The target is a bacterial helix-turn-helix transcriptional regulator, possibly a single domain of a larger protein. Its site combines helical surface with neighbouring loops and presents charged, polar and hydrophobic side chains. The binder is a nanobody, numbered sequentially along its chain. All structures and binding effects described here are computed rather than measured.

Target sequence: MIVANTKLLKTERVKRGLSKTDLAKKLGVNHSVIVRVEQAKGTSPRTAKAICDFFNLPFEELFTIVEQPSGR

Starting nanobody: QVQLVESGGGLVQAGGSLRLSCAASGFTISDSQPAWYRQAPGKEREWVAAISSDGGTTRYADSVKGRFTISRDNAKNTVYLQMNSLKPEDTAVYYCNVNRFGESGGFRSYWGQGTQVTVSA

The predicted pose of the binder on its target:
Amino acid sequence: MIVANTKLLKTERVKRGLSKTDLAKKLGVNHSVIVRVEQAKGTSPRTAKAICDFFNLPFEELFTIVEQPSGR
Amino acid sequence: QVQLVESGGGLVQAGGSLRLSCAASGFTISDSQPAWYRQAPGKEREWVAAISSDGGTTRYADSVKGRFTISRDNAKNTVYLQMNSLKPEDTAVYYCNVNRFGESGGFRSYWGQGTQVTVSA
Repeated sequence: MIVANTKLLKTERVKRGLSKTDLAKKLGVNHSVIVRVEQAKGTSPRTAKAICDFFNLPFEELFTIVEQPSGR
Repeated sequence: QVQLVESGGGLVQAGGSLRLSCAASGFTISDSQPAWYRQAPGKEREWVAAISSDGGTTRYADSVKGRFTISRDNAKNTVYLQMNSLKPEDTAVYYCNVNRFGESGGFRSYWGQGTQVTVSA
């Protein structure tokens, strides 16, 4: 499961003057995707890469891979 | 048309300093988060440093922390990398990168041609 460093991500978004809706538009994703990411929900590799590319930061700065809490 | 041009590379002795520049044209860098990357022969390109759009946040790879400083001059539309205490391991082609996002998620990645840095023992 790919989980964001939510403090860093929120800080970088806010410093650019972007709402969650604004960031979602920039990335070409639904607003709910950004909401879930900033709540430390799991996200997809494609979404994580788009966020890293937007902020020009490596994956390890913005995300952590963690074990899922339940087996599916 | 967007163009990034790196300069300031060269041959330097270990322990020396170089300052790289990345001049942007065709867009204003003030809304972007530029980064420096490098690629040594036979290795994959690696991220070195990034700077936020307002310049208030800088990030560095562990291998360069304390030795390299990224900065920007929005009036000159230019990003800099000050490299101090250079080591032979720092030998690489250094690239400036800017990623641009359009209004509806249009993504474009722009890279300069690179500037060679060679650090001799």

At the outset, the binder's Gln33, Tyr37, Trp47 and Asn97 hydrogen-bond to target loop residue Asn56. On one side, binder Arg59 reaches target Leu8, Leu57 and Glu61. On the other, binder Phe101 and Phe107 lie against a patch around target Asp53. Each design mutates the binder and is compared with the parent sequence, meaning the best one so far.

The first design is Gln33Tyr/Ala35His, in CDR1. Binding-wise, it is predicted to be severely impaired. In the parent, Gln33 hydrogen-bonds to target Arg16 and the backbone of target Phe55, while Ala35 rests against target Asn56. The variant has no reliable docked structure. Two rings may be too bulky here, though either mutation could be responsible.

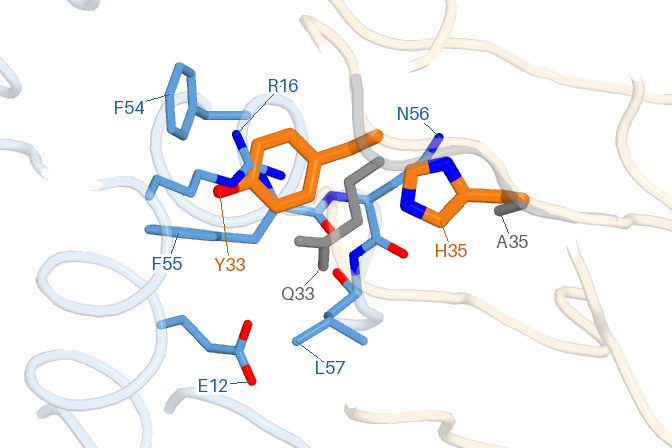
Gln33Tyr/Ala35His overlaid on the parent's pose near target Arg16, Phe55 and Asn56, with old side chains gray, new ones orange and target residues blue. Each close-up shows one of several predicted models, with close polar atoms joined by dashes; the text counts only contacts that most of the models share.

I'd call Gln33Asn/Ala50Thr a predicted winner for binding. The shorter Asn33 keeps the hydrogen bond to target Arg16 and now leans on target Phe55. In CDR2, Ala50 only grazes target Asn56 and Leu57, whereas Thr50 fits against both and hydrogen-bonds to the Asn56 backbone, a bond that binder Trp47 gives up. Threonine's hydroxyl and methyl seem well matched to this mixed surface, but the credit belongs to the pair. This becomes the parent sequence.

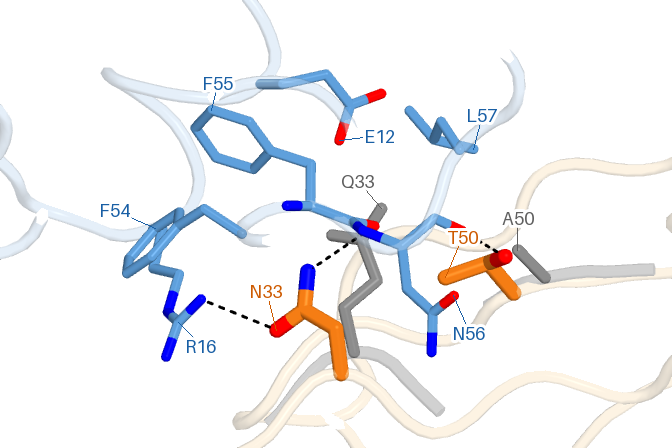
Gln33Asn/Ala50Thr beside target Arg16, Phe55, Asn56 and Leu57.

Grafting Thr50Lys/Asn97Leu onto the parent is expected to loosen its grip greatly. Thr50 and CDR3's Asn97 both hydrogen-bond to target Asn56, and without them no convincing complex emerges. Lysine is probably too long for the space, and leucine's side chain cannot hydrogen-bond.

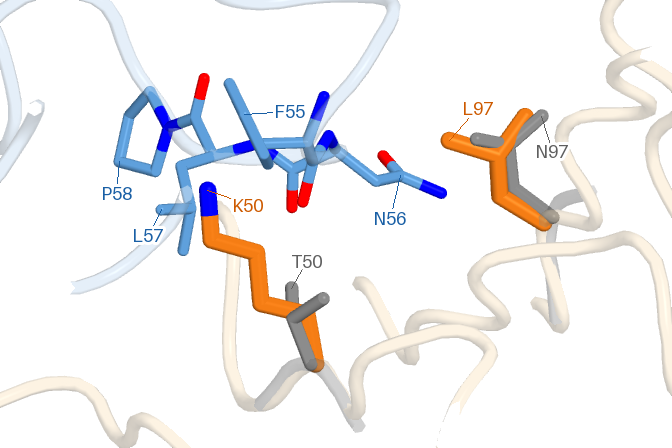
Thr50Lys/Asn97Leu overlaid on the parent's pose near target Asn56 and Leu57.

The Val98Tyr variant, altered in CDR3, probably binds about as well as the parent. Either residue merely brushes target Asn56, so the added ring finds no new partner. Val98 stays.

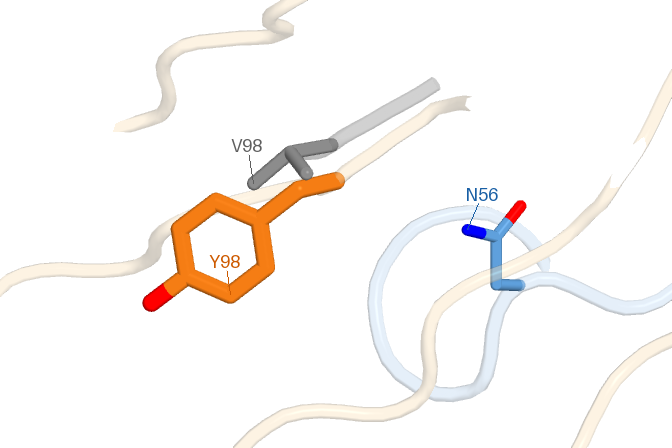
Val98Tyr beside target Asn56.

If Asp31Asn/Asn33Leu is made in CDR1, binding is predicted to be much poorer. Asp31 hydrogen-bonds to target Arg16 through its backbone, which asparagine could also do, but Leu33 lacks the amide with which Asn33 engages that arginine. Removing a negative charge near an arginine may also hurt. The variant cannot be placed with confidence, so these remain inferences.

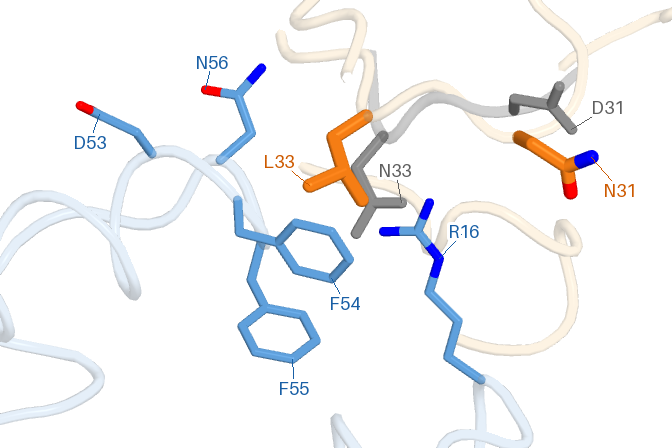
Asp31Asn/Asn33Leu overlaid on the parent's pose near target Arg16 and Phe55.

Once Asn33Thr/Arg59Tyr is introduced, the nanobody becomes a far weaker binder in the model, with no dependable pose. In the parent, CDR2's Arg59 lies against target Leu8 and Leu57 and forms salt bridges with target Glu12 and Glu61. Tyrosine cannot supply that charge, and Thr33 may be too short to reach target Arg16.

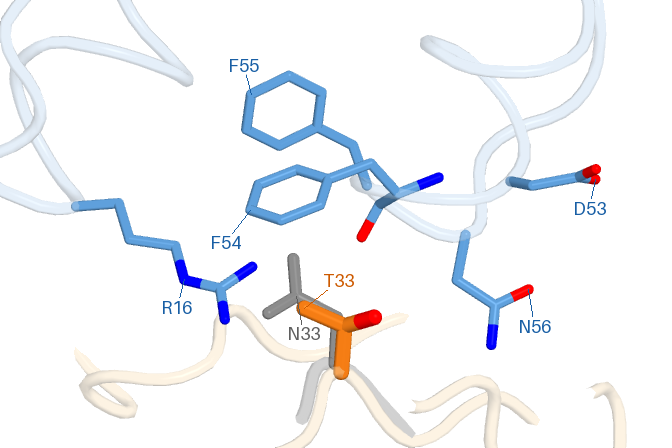
Asn33Thr overlaid on the parent's pose near target Arg16 and Phe55.

Binding-wise, Arg59Asn/Val98Thr is computed to be badly impaired. Its docking is uncertain. Position 98 scarcely meets the target and has already tolerated tyrosine, so suspicion falls on Asn59, which has neither arginine's reach nor its charge.

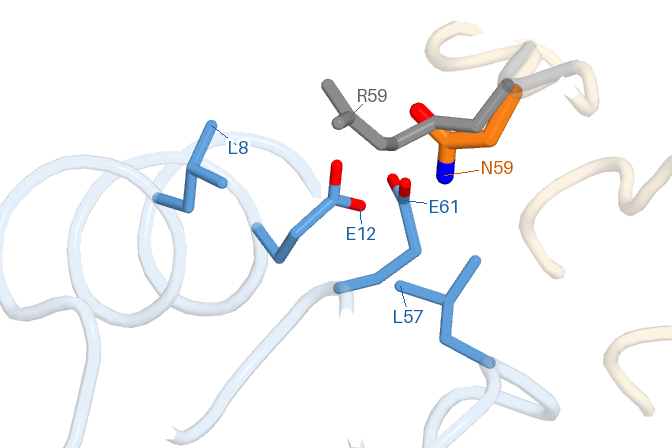
Arg59Asn overlaid on the parent's pose near target Leu8, Glu12, Leu57 and Glu61.

I'd call Thr50Ser/Phe101Asn a predicted loser for binding. Ser50 keeps the hydrogen bond to the target's Asn56 backbone but, lacking the methyl, no longer nestles against Asn56 and Leu57. In CDR3, Phe101 covers target Leu27, Asp53 and Phe54, whereas Asn101 only skims target Lys26. Binder Asn33 also slips off target Phe55. Reduced nonpolar contact is the likely cost.

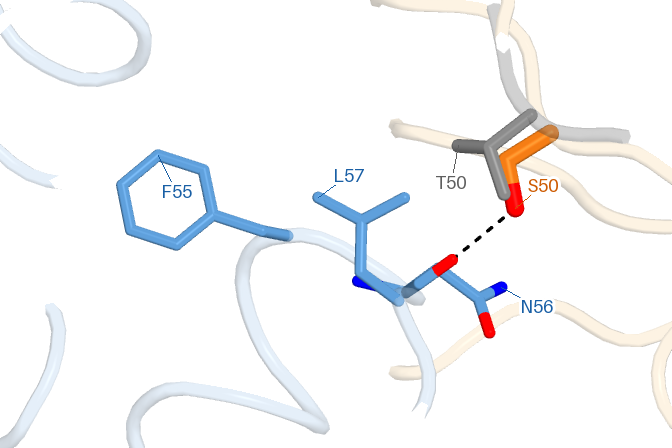
Thr50Ser beside target Phe55, Asn56 and Leu57.

Grafting Phe101Lys/Ser104Pro onto the parent improves its predicted grip. Lys101 gives up the ring's contacts with target Asp53 and Phe54 and lies along target Lys26 and Leu27. Ser104 is only just in reach of target Lys25 and Gly28, and Pro104 makes no lasting contact. Elsewhere, binder Ser52 settles against target Arg16. These contacts do not clearly explain the gain, though proline may stiffen CDR3 usefully. Both mutations enter the parent sequence.

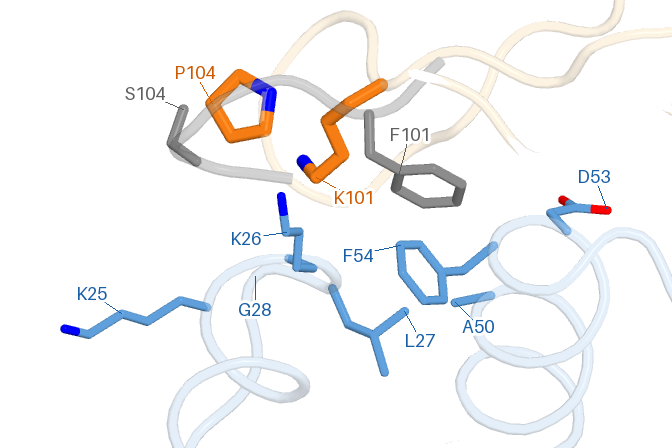
Phe101Lys/Ser104Pro near target Lys25, Lys26, Leu27, Gly28, Asp53 and Phe54.

The Thr50Pro/Lys101Leu variant is predicted to bind much worse. Pro50 still meets target Leu57 but loses threonine's hydrogen bond and close fit to target Asn56. Leu101 keeps target Leu27 but not Lys26. Binder Trp47 recovers its bond to the Asn56 backbone while leaving target Leu57 and Glu61. That rearrangement apparently does not make up for the losses.

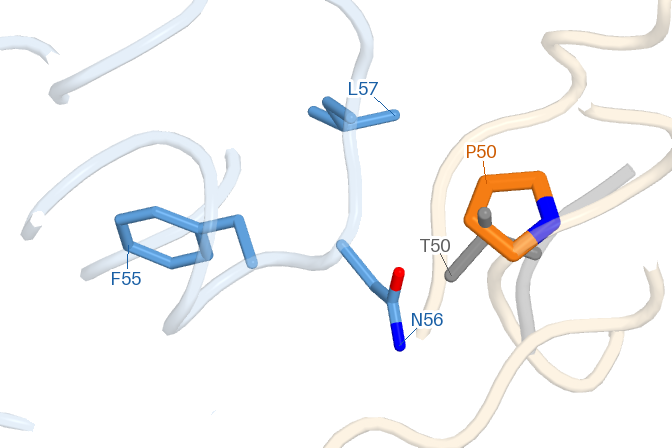
Thr50Pro beside target Phe55, Asn56 and Leu57.

If Pro34Ala is made in CDR1, predicted binding is better. Both residues have only marginal contact with target Asn56, and the variant even loses the hydrogen bond from binder Tyr37 to Asn56 and the salt bridge from binder Arg59 to target Glu12. The contacts therefore offer no explanation. Perhaps removing proline relaxes the backbone between Asn33 and Ala35. Ala34 is carried forward.

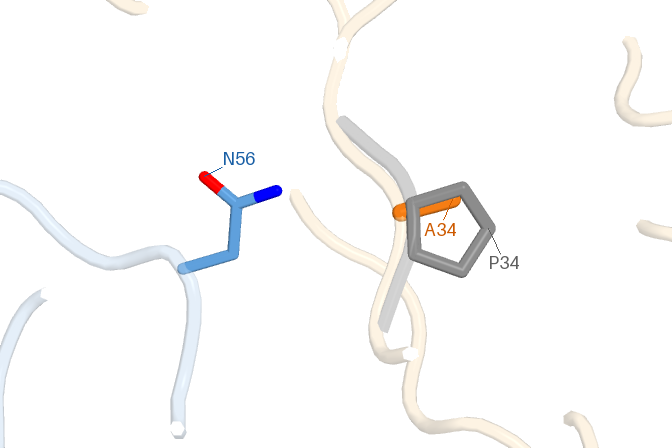
Pro34Ala beside target Asn56.

Once Thr50Asp/Phe107Ile is introduced, the nanobody is expected to be a much weaker binder. No trustworthy complex is found. Aspartate would put a charge where Thr50 fits against target Asn56 and Leu57. In CDR3, isoleucine would replace a ring that spans the target's Leu27, Ala50, Asp53 and Phe54. Either could be costly.

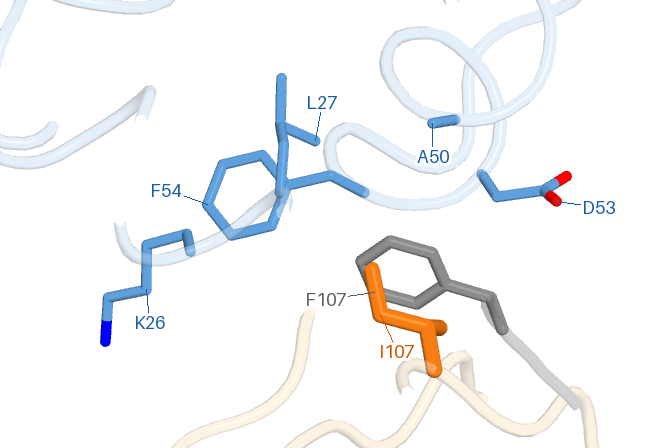
Phe107Ile overlaid on the parent's pose near target Leu27, Ala50, Asp53 and Phe54.

Binding-wise, the Arg59Met variant is predicted to be heavily impaired, and it has no settled pose. Here position 59 is tested alone. Methionine could mimic arginine's long stem against target Leu8 and Leu57, but it cannot form the salt bridge to target Glu61. The charged tip therefore seems important.

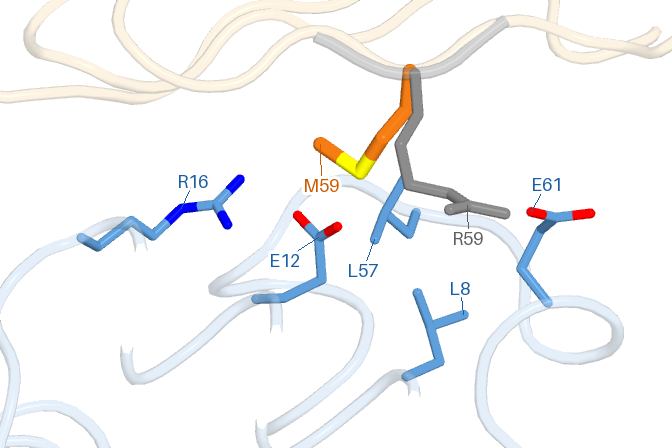
Arg59Met overlaid on the parent's pose near target Leu8, Glu12, Leu57 and Glu61.

I'd call Ser52Glu, in CDR2, a heavy loser for predicted binding. Ser52 sits against target Arg16, so a salt bridge might seem within reach, yet the variant fails to dock convincingly. Glutamate may be too large for the gap, or may be repelled by nearby target Glu12.

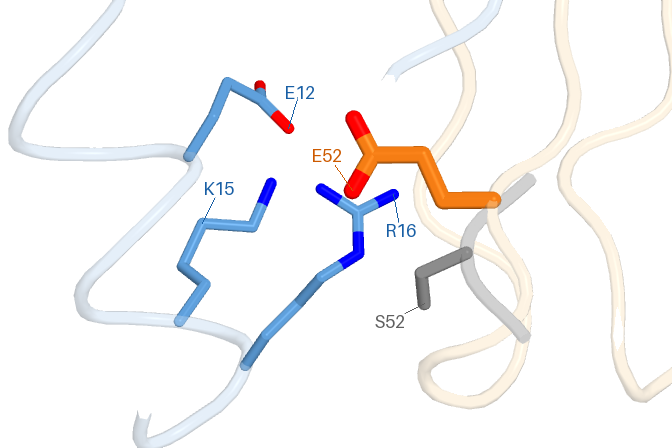
Ser52Glu overlaid on the parent's pose near target Glu12, Lys15 and Arg16.

Grafting Thr50Ala/Lys101Phe onto the parent sharply loosens its modelled grip. The mutations remove threonine's hydrogen bond to target Asn56 and replace the lysine lying on target Leu27. Both restore starting residues, yet the pose is now unreliable. This suggests that a residue's value depends on the mutations around it.

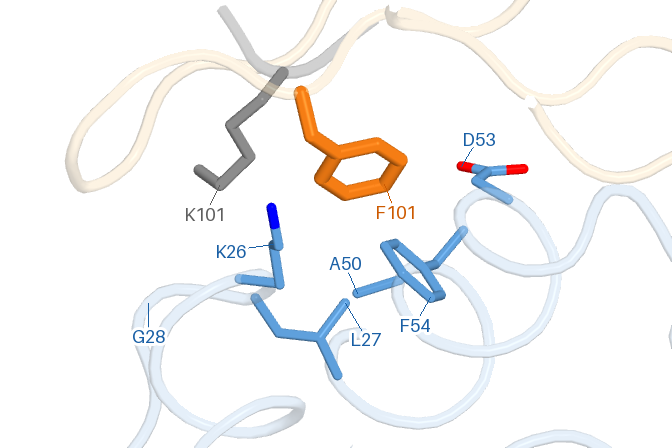
Lys101Phe overlaid on the parent's pose near target Lys26, Leu27, Asp53 and Phe54.

The Lys101Glu/Phe107Ile variant probably binds far worse. Glu101 forms a salt bridge with target Lys26, and Ile107 still meets the target's Ala50, Asp53 and Phe54, but both positions lose target Leu27. The hydrogen bonds of binder Asn33 also shift. A new salt bridge, probably exposed to water, seems a poor trade for covering that leucine.

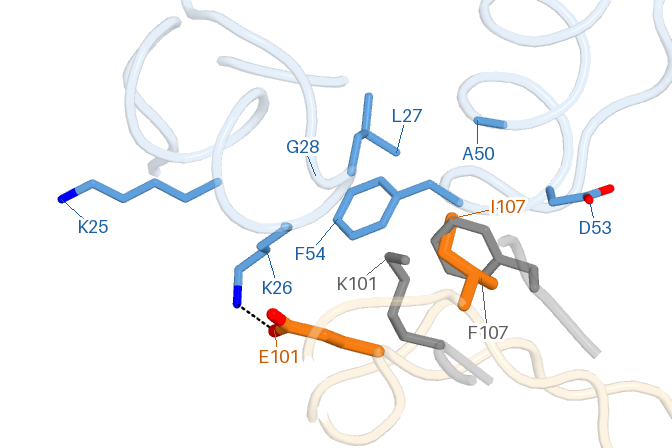
Lys101Glu/Phe107Ile near target Lys26, Leu27, Ala50, Asp53 and Phe54.

If Arg59Pro/Phe107His is made, binding is likely to be far poorer. The model finds no credible placement. Proline removes the salt bridge to target Glu61 and may distort the binder's backbone, while histidine offers a smaller, more polar ring to target Leu27 and Phe54.

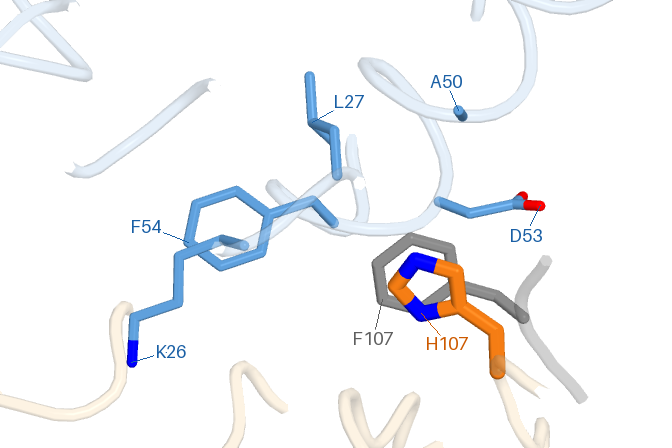
Arg59Pro/Phe107His, shown at position 107, overlaid on the parent's pose near target Leu27 and Phe54.

Once Phe107Gly is introduced, the nanobody becomes a much weaker binder by prediction. Glycine keeps none of the ring's contacts with the target's Leu27, Ala50, Asp53 and Phe54, and binder Lys101 also leaves Leu27. This single mutation suggests that Phe107 both covers the patch and supports its CDR3 neighbour.

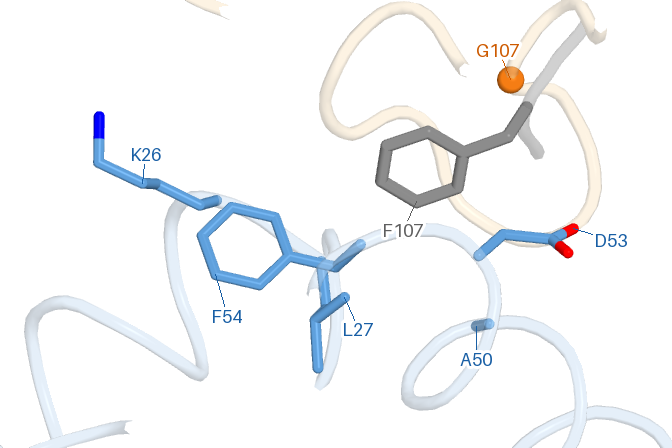
Phe107Gly near target Leu27, Ala50, Asp53 and Phe54.

The best design overall carries Gln33Asn/Pro34Ala/Ala50Thr/Phe101Lys/Ser104Pro. It is predicted to bind far better than the starting nanobody, and its interface is modelled with confidence.

Final nanobody: QVQLVESGGGLVQAGGSLRLSCAASGFTISDSNAAWYRQAPGKEREWVATISSDGGTTRYADSVKGRFTISRDNAKNTVYLQMNSLKPEDTAVYYCNVNRKGEPGGFRSYWGQGTQVTVSA

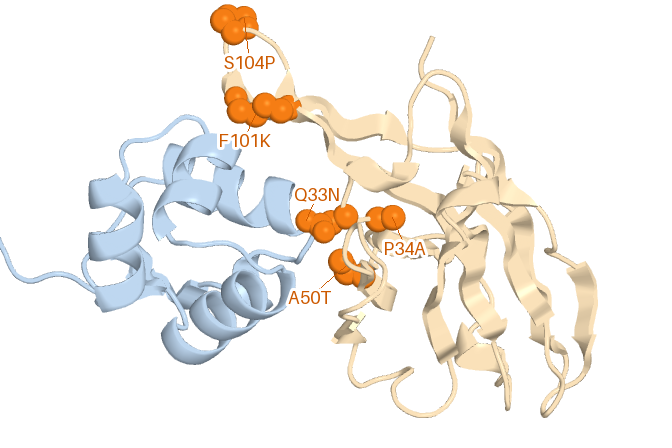
The whole final complex, with the target pale blue, the binder pale orange and side chains that differ from the start as orange spheres.

Around target Asn56 and Arg16, the predictions favor compact binder residues: Asn33, Thr50 and Asn97 for hydrogen bonding, and Ala35 and Ser52 for a close fit. Of these, only position 52 is tested alone. On one flank, they favor the long, positive Arg59 across target Leu8, Leu57 and Glu61, with Trp47 alongside. On the other, they favor the aromatic Phe107 over target Leu27 and Phe54, next to Lys101 and with Asn99 bonded to the backbone of target Asp53. Binder Ala34, and Pro104 in company with Lys101, belong to the preferred design despite having little or no target contact.

The predictions argue against adding bulk or charge near target Asn56, placing glutamate at binder position 52, replacing Arg59, shrinking Phe107, or uncovering target Leu27 for the sake of a salt bridge.